Designing a minibinder against a green algal Rieske protein

The target, a Rieske domain-containing protein from Chlorophyta: MIAIAATRPALVRPQRRNSVRIQAAWTPTGVKDHEIGAAAGKKVVEIGGQRILLAAVGEEIKAVSNKCSHLGLPLVGKTPVFQAEVANGCVTCPAHGTKFDLTTGQPVGEWCPKMPNLPLIGKIGDTPKPLPTFEARIAESGEIEVNV

The starting binder, with 94 residues: GPPISDKEARELINIMRQVISFLRIFLANPEDDKDPEMIRERQDMVRKLKRYYRIMKAATSNIKNKRLRRIHKRELKKLKYLIDRAEAKVKSLQ

Here is the predicted structure of the unmutated complex.
Amino acid sequence: MIAIAATRPALVRPQRRNSVRIQAAWTPTGVKDHEIGAAAGKKVVEIGGQRILLAAVGEEIKAVSNKCSHLGLPLVGKTPVFQAEVANGCVTCPAHGTKFDLTTGQPVGEWCPKMPNLPLIGKIGDTPKPLPTFEARIAESGEIEVNV
Amino acid sequence: GPPISDKEARELINIMRQVISFLRIFLANPEDDKDPEMIRERQDMVRKLKRYYRIMKAATSNIKNKRLRRIHKRELKKLKYLIDRAEAKVKSLQ
């Protein structure tokens, strides 16, 4: 109703906010769907400065941020310690064991179960947060595309 | 404060070793994360770890077993060094 009178968009820096939201588009990843199977059901791609984890769930491809929402450590990285398990439609962060639903990004089960409970302090980062998700599809060419 | 039993001292050392292991993993990650929410979470982490260090340092004199106290002091030195490096890493992201 008063949306016309509430036009304060001039106070918003449209370049920063709008470029993030207005630029959402289906972007090719350079990865074919059959390559995910050969890569143990998961592969990381970089799109627009974001590292995105592509994961096979049944016959679908799910796309989530490769950055665990606990403390920002990678789910899948270059070393063996950063090799998240993908199972039962979920990804498990290797650092502290937080599990995320790959479709919704919502945490599943206990938040950061491997983080020690420090005397008089508690767990570091003990605030559950979802993992960002992105729409993904398999194009006619067989290439995976993500809407970023 | 109250004396710390050998069992309690071993538990404190074990927890401190888990924190040390986490900090080594945190510092081994080469990726920069400029997300303001993650920077804030990491700043909170450093603040809590510095408080944890002070608590563990203060507990040292209550560990009566000389061998366990020596081990606790050794882990404290590692912890302090790694916390300082983690703090520097987090500040570099601002």

The target site is almost all loops. It includes Lys67 to Pro74, Phe82, Ala95, His96, a mostly nonpolar stretch from Met115 to Gly125, and Lys129, plus Arg51 on a strand. The binder meets it with two helices and their connecting loop. Nothing here is measured; every structure and outcome is a computed prediction. All swaps are in the binder, and each mutant is built on and compared with the baseline, the best design so far.

1. Q: Say we swap phenylalanine 22 to lysine and glutamate 31 to glutamine. Is the prediction a gain, a loss or no real change in binding? A: A loss. Lys22 keeps target His96 and reaches Lys114 and the Ala95 backbone, but gives up Leu71. Neutral Gln31 loses the salt bridge to target Arg51, and the binder shifts. Either swap could be responsible.

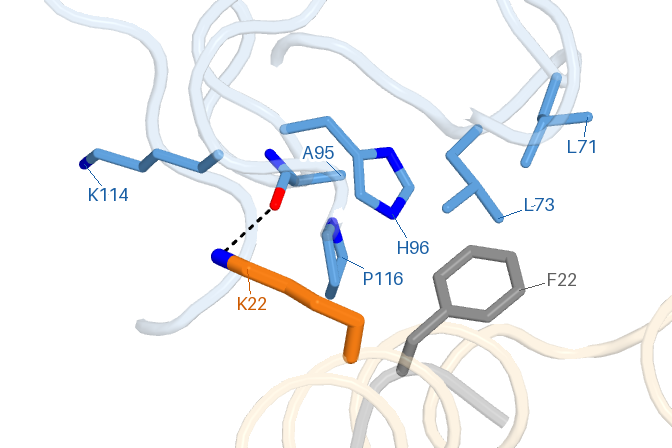
Phenylalanine 22 (gray) to lysine (orange), with target Leu71, Ala95, His96 and Lys114 in blue. The close-ups each come from a single predicted structure, whose polar contacts are dashed; a bond that most other predictions lack is treated as absent in the text.

2. Q: True or false: with asparagine 29 to glutamate and methionine 38 to isoleucine, predicted binding is less tight. A: False; it is roughly equal. Glu29 trades target Leu73 for a hydrogen bond to the Lys78 backbone. Ile38 loses target Leu71, while binder Phe22 picks up Leu73, so the changes may cancel.

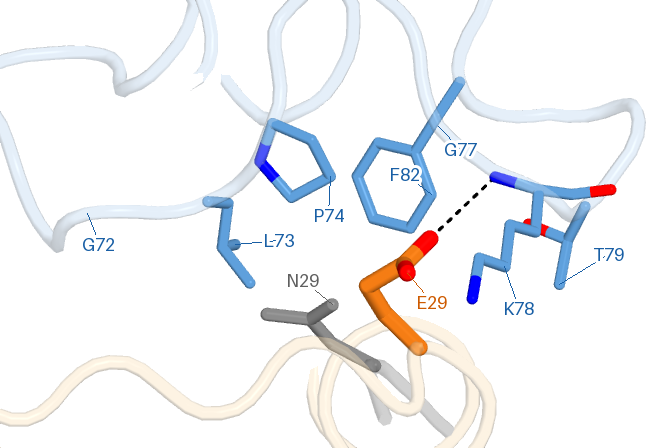
Asparagine 29 to glutamate, near target Leu73, Pro74, Lys78 and Phe82.

3. Q: Does swapping phenylalanine 22 to methionine and tyrosine 52 to aspartate improve predicted binding? A: No, it is a large regression. The baseline's rings rest on target Leu71 and His96 (Phe22) and on Leu118, Pro119 and Ile121 (Tyr52). The mutant cannot be placed reliably, so its contacts are unknown, though aspartate's charge probably suits that oily patch poorly.

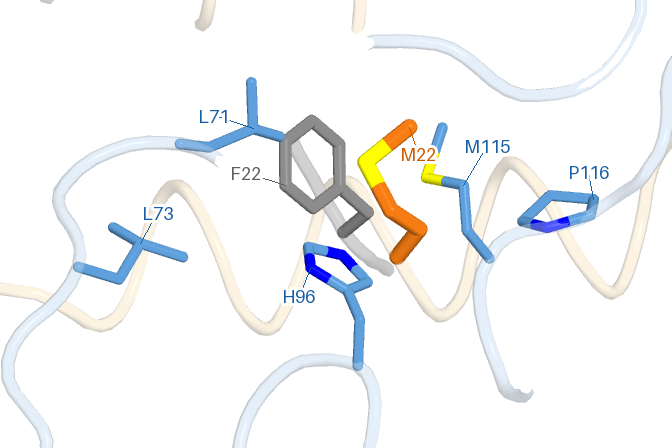
Phenylalanine 22 to methionine, near target Leu71 and His96.

4. Q: True or false: with isoleucine 15 to tryptophan and glutamate 31 to aspartate, the modelled binder no longer binds as well. A: True. Trp15 settles against target Pro119, which isoleucine only grazed, while binder Met56 loses it. Asp31 keeps its charge but loses target Arg51, perhaps because it is too short.

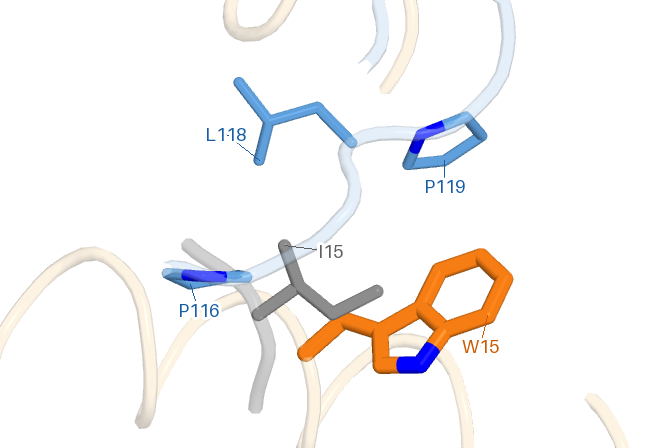
Isoleucine 15 to tryptophan, near target Pro116, Leu118 and Pro119.

5. Q: Could isoleucine 25 to proline and methionine 38 to valine weaken the interaction? A: Unlikely; it is predicted to stay similar. Pro25 keeps target Phe82 and trades Val81 for Ala95. Val38 keeps Gly72 but loses Lys67 and Leu71. New contacts from binder Phe22 to target His70 and His96 may compensate.

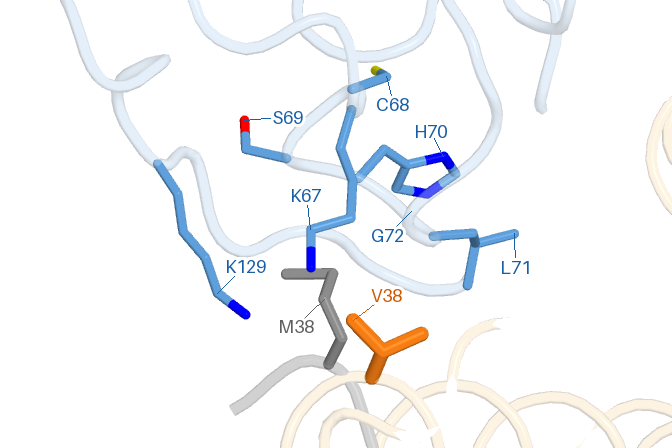
Methionine 38 to valine, near target Lys67, Leu71 and Gly72.

6. Q: Say we swap arginine 51 to alanine and isoleucine 55 to leucine. Does computed binding rise, fall or hold? A: It holds. Leu55 covers target Leu120 and Ile121 as isoleucine did. Ala51 hardly reaches Ile121 and binder Met56 leaves Pro119, suggesting that neither contact is essential.

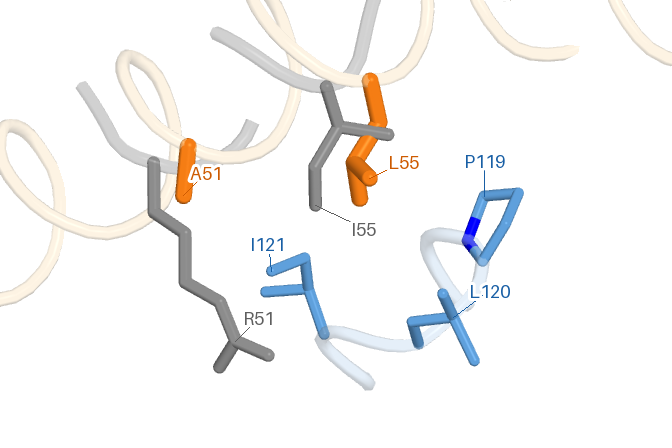
Isoleucine 55 to leucine and arginine 51 to alanine, near target Leu120 and Ile121.

7. Q: True or false: the isoleucine 25 to asparagine, arginine 42 to proline mutant is predicted to bind less tightly. A: True, by a wide margin. Polar Asn25 keeps target Phe82 but loses Val81. Pro42 loses arginine's hydrogen bonds to the target backbone at Leu71 and Gly72, and may distort helix 2. Binder Asp33 also loses its salt bridge to target Lys67.

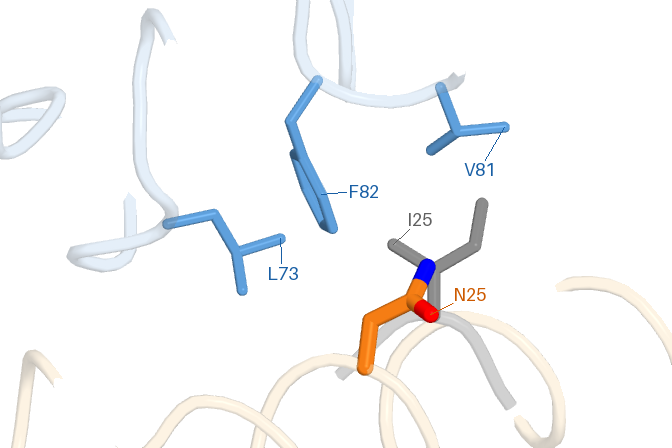
Isoleucine 25 to asparagine, near target Val81 and Phe82.

8. Q: Do glutamate 37 to aspartate and lysine 48 to tyrosine improve modelled binding? A: No, it gets far worse. Glu37 only brushed target Lys129, and Asp37 has no lasting partner. Lys48 lay against target Ile121 and Ile124, which Tyr48 scarcely meets; a flexible chain may fit there better than a ring.

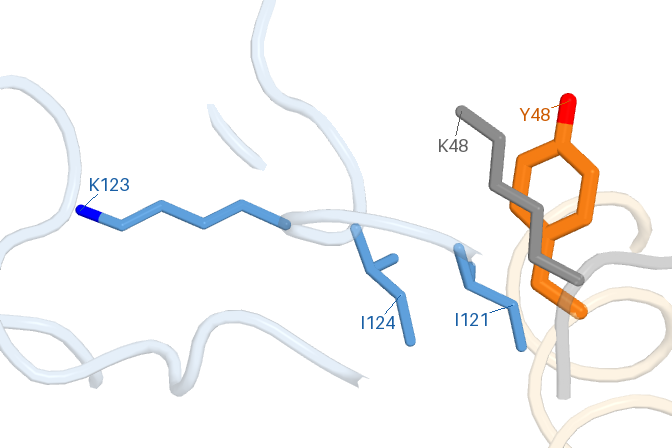
Lysine 48 to tyrosine, near target Ile121 and Ile124.

9. Q: True or false: with lysine 48 to histidine and methionine 56 to alanine, predicted binding falls below the baseline. A: True. His48 retains target Ile121 and Ile124. Ala56 loses Pro119, but binder Ile15 takes it up, so the contacts leave the decline largely unexplained.

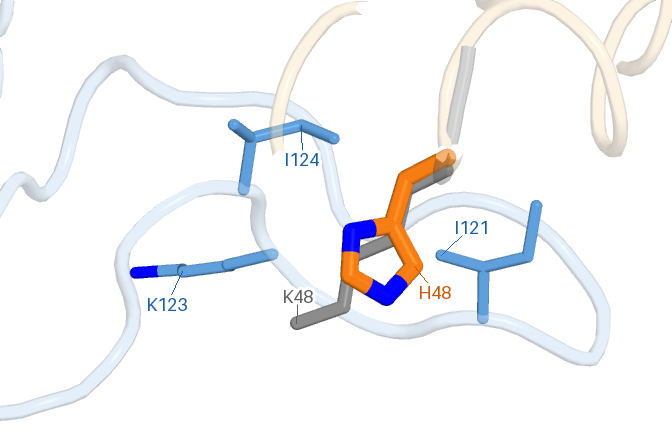
Lysine 48 to histidine, near target Ile121 and Ile124.

10. Q: Could leucine 12 to methionine and aspartate 33 to glutamate weaken binding? A: Unlikely; the prediction stays similar. Glu33 preserves the salt bridge to target Lys67, which seems to accept either acid. Met12 gives up only a faint touch on target Pro119, and some packing lost at binder positions 38, 55 and 56 appears tolerable.

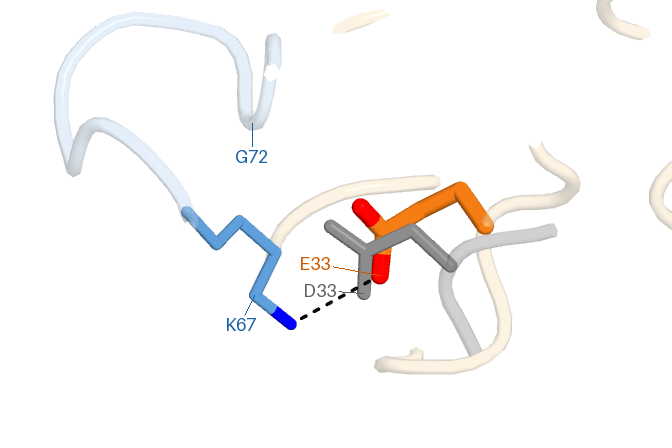
Aspartate 33 to glutamate, near target Lys67.

11. Q: Say we swap isoleucine 25 to leucine and proline 30 to valine. Gain, loss or no real change in predicted binding? A: Gain. Leu25 keeps target Phe82 and trades Val81 for Ala95. Val30 reaches target Leu73, where proline had no regular contact, and binder Met45 gains Leu71. This nonpolar packing may outweigh the losses, which include binder Asp35's salt bridge to target Lys67. Both swaps enter the baseline.

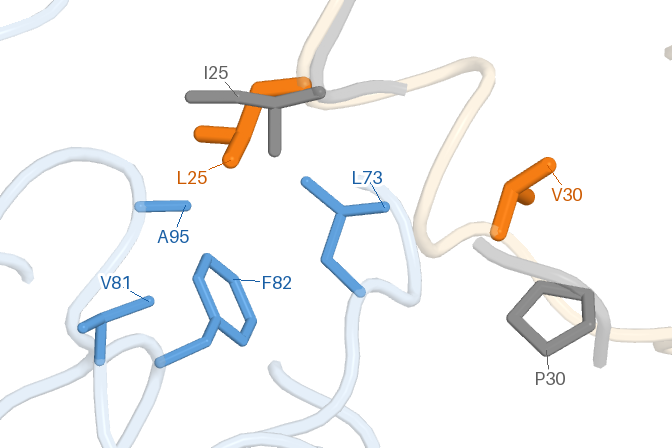
Isoleucine 25 to leucine and proline 30 to valine, near target Leu73, Phe82 and Ala95.

12. Q: True or false: methionine 38 to leucine with isoleucine 55 to threonine loosens predicted binding. A: True. Leu38 keeps target Leu71 and Gly72 but loses Ser69, and binder Met45 leaves Leu71. Smaller, polar Thr55 loses target Ile121 and only skims Leu120. Since position 38 has tolerated other nonpolar residues, Thr55 is the likelier cause.

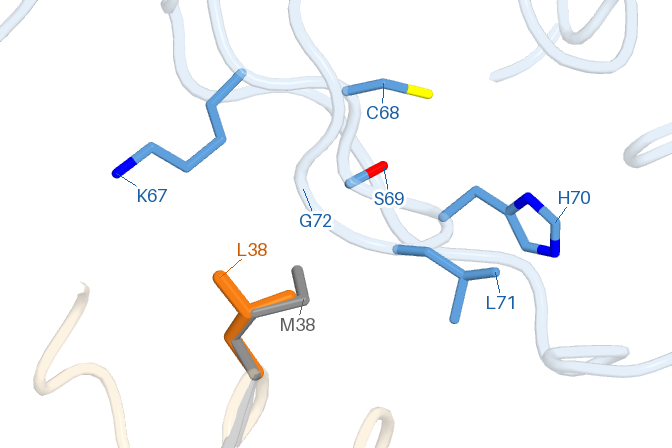
Methionine 38 to leucine, near target Ser69, Leu71 and Gly72.

13. Q: Is the arginine 51 to alanine, methionine 56 to valine mutant an improvement? A: No; computed binding is neither better nor worse. The shorter side chains mostly withdraw from target Ile121 and Pro119, respectively, again suggesting that these contacts are dispensable.

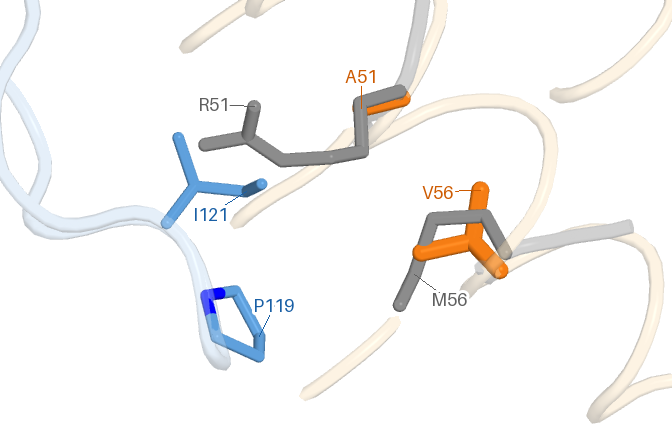
Arginine 51 to alanine and methionine 56 to valine, near target Pro119 and Ile121.

14. Q: True or false: with leucine 49 to lysine and arginine 51 to isoleucine, the binder is expected to bind less well. A: True, much less well. Ile51 keeps target Ile121, but Lys49 nearly loses leucine's contact with Ile124. Binder Arg42 also loses its hydrogen bond to target Gly72. A charge replacing nonpolar packing at 49 is a plausible cause.

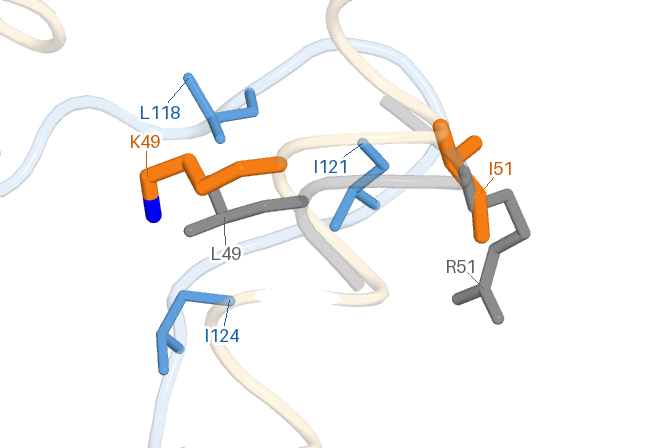
Leucine 49 to lysine and arginine 51 to isoleucine, near target Ile121 and Ile124.

15. Q: Could valine 19 to alanine and arginine 42 to leucine weaken the interaction? A: Unlikely; they are predicted to strengthen it. Ala19, like valine, only grazes target Pro116 and Leu118. Leu42 exchanges hydrogen bonds to the target backbone for packing on Leu71, which binder Met45 leaves. Binder Ile15 gains target Leu118, Glu31 gains Pro74, and Asp35 regains Lys67, suggesting a better overall fit. Both swaps enter the baseline.

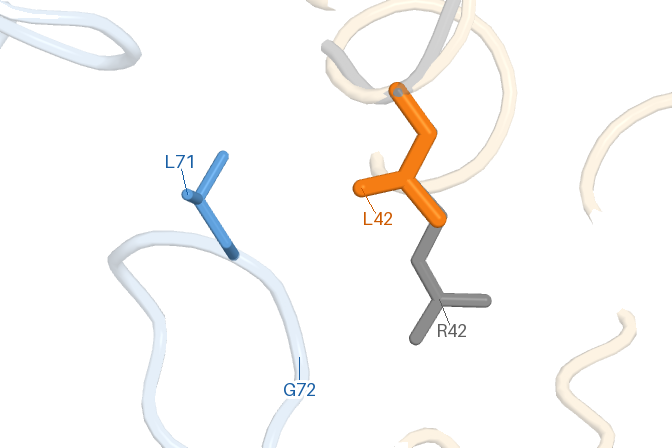
Arginine 42 to leucine, near target Leu71 and Gly72.

16. Q: Say we swap methionine 38 to asparagine and leucine 42 to phenylalanine. What happens to predicted binding? A: It drops. Polar Asn38 loses methionine's packing on target Ser69, Leu71 and Gly72, and Phe42 hardly meets Leu71, perhaps being too bulky. Binder Tyr52 also loses target Ile121.

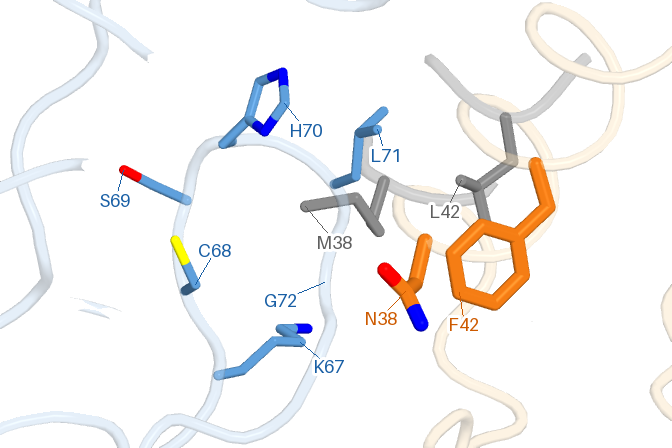
Methionine 38 to asparagine and leucine 42 to phenylalanine, near target Ser69, Leu71 and Gly72.

17. Q: True or false: with valine 30 to isoleucine and glutamate 41 to glutamine, modelled binding is less tight. A: False; it is roughly equal. Ile30 rests on target Leu73, which Val30 only brushes in this baseline. Gln41 stays against target Lys129 without the salt bridge, so the effects may offset or both be small.

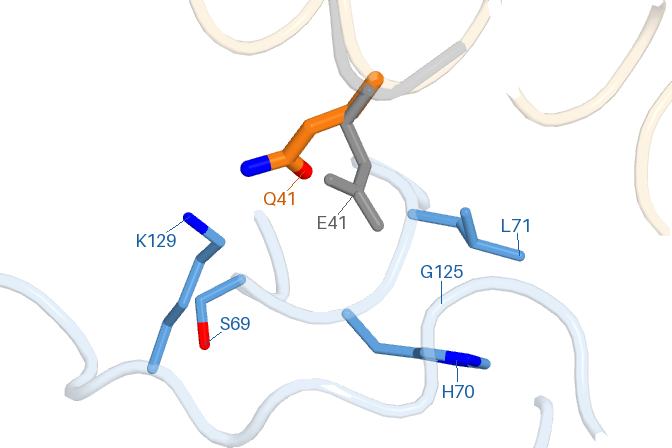
Glutamate 41 to glutamine, near target Lys129.

Mutant 15 is the best design, carrying Ala19, Leu25, Val30 and Leu42. It is predicted to bind far better than the start, with a confidently modelled interface.

Its sequence: GPPISDKEARELINIMRQAISFLRLFLANVEDDKDPEMIRELQDMVRKLKRYYRIMKAATSNIKNKRLRRIHKRELKKLKYLIDRAEAKVKSLQ

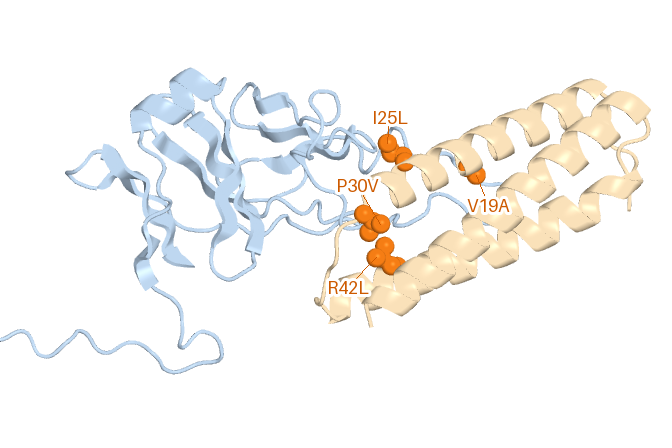
The final complex, target pale blue and binder pale orange, with side chains that differ from the start as orange spheres.

What does this target want? Because the swaps come in pairs, lessons about single positions are inferences. The predictions favor nonpolar cover around target Leu71 and Phe82: binder Phe22, Leu25, Leu42 and a nonpolar residue at 38. Along target Leu118 to Ile124, they favor Ile15, Tyr52, Met45, Leu49, a flexible Lys48, and isoleucine or leucine at 55. In the binder loop, they favor glutamate at 31 for target Arg51 and either acid at 33 for Lys67. Binder positions 41, 51 and 56 appear more forgiving.

The predictions argue against replacing the aromatics at 22 and 52, putting rings at 48, proline or phenylalanine at 42, shortening or neutralizing Glu31, and placing polar or charged side chains at 25, 38, 49 or 55.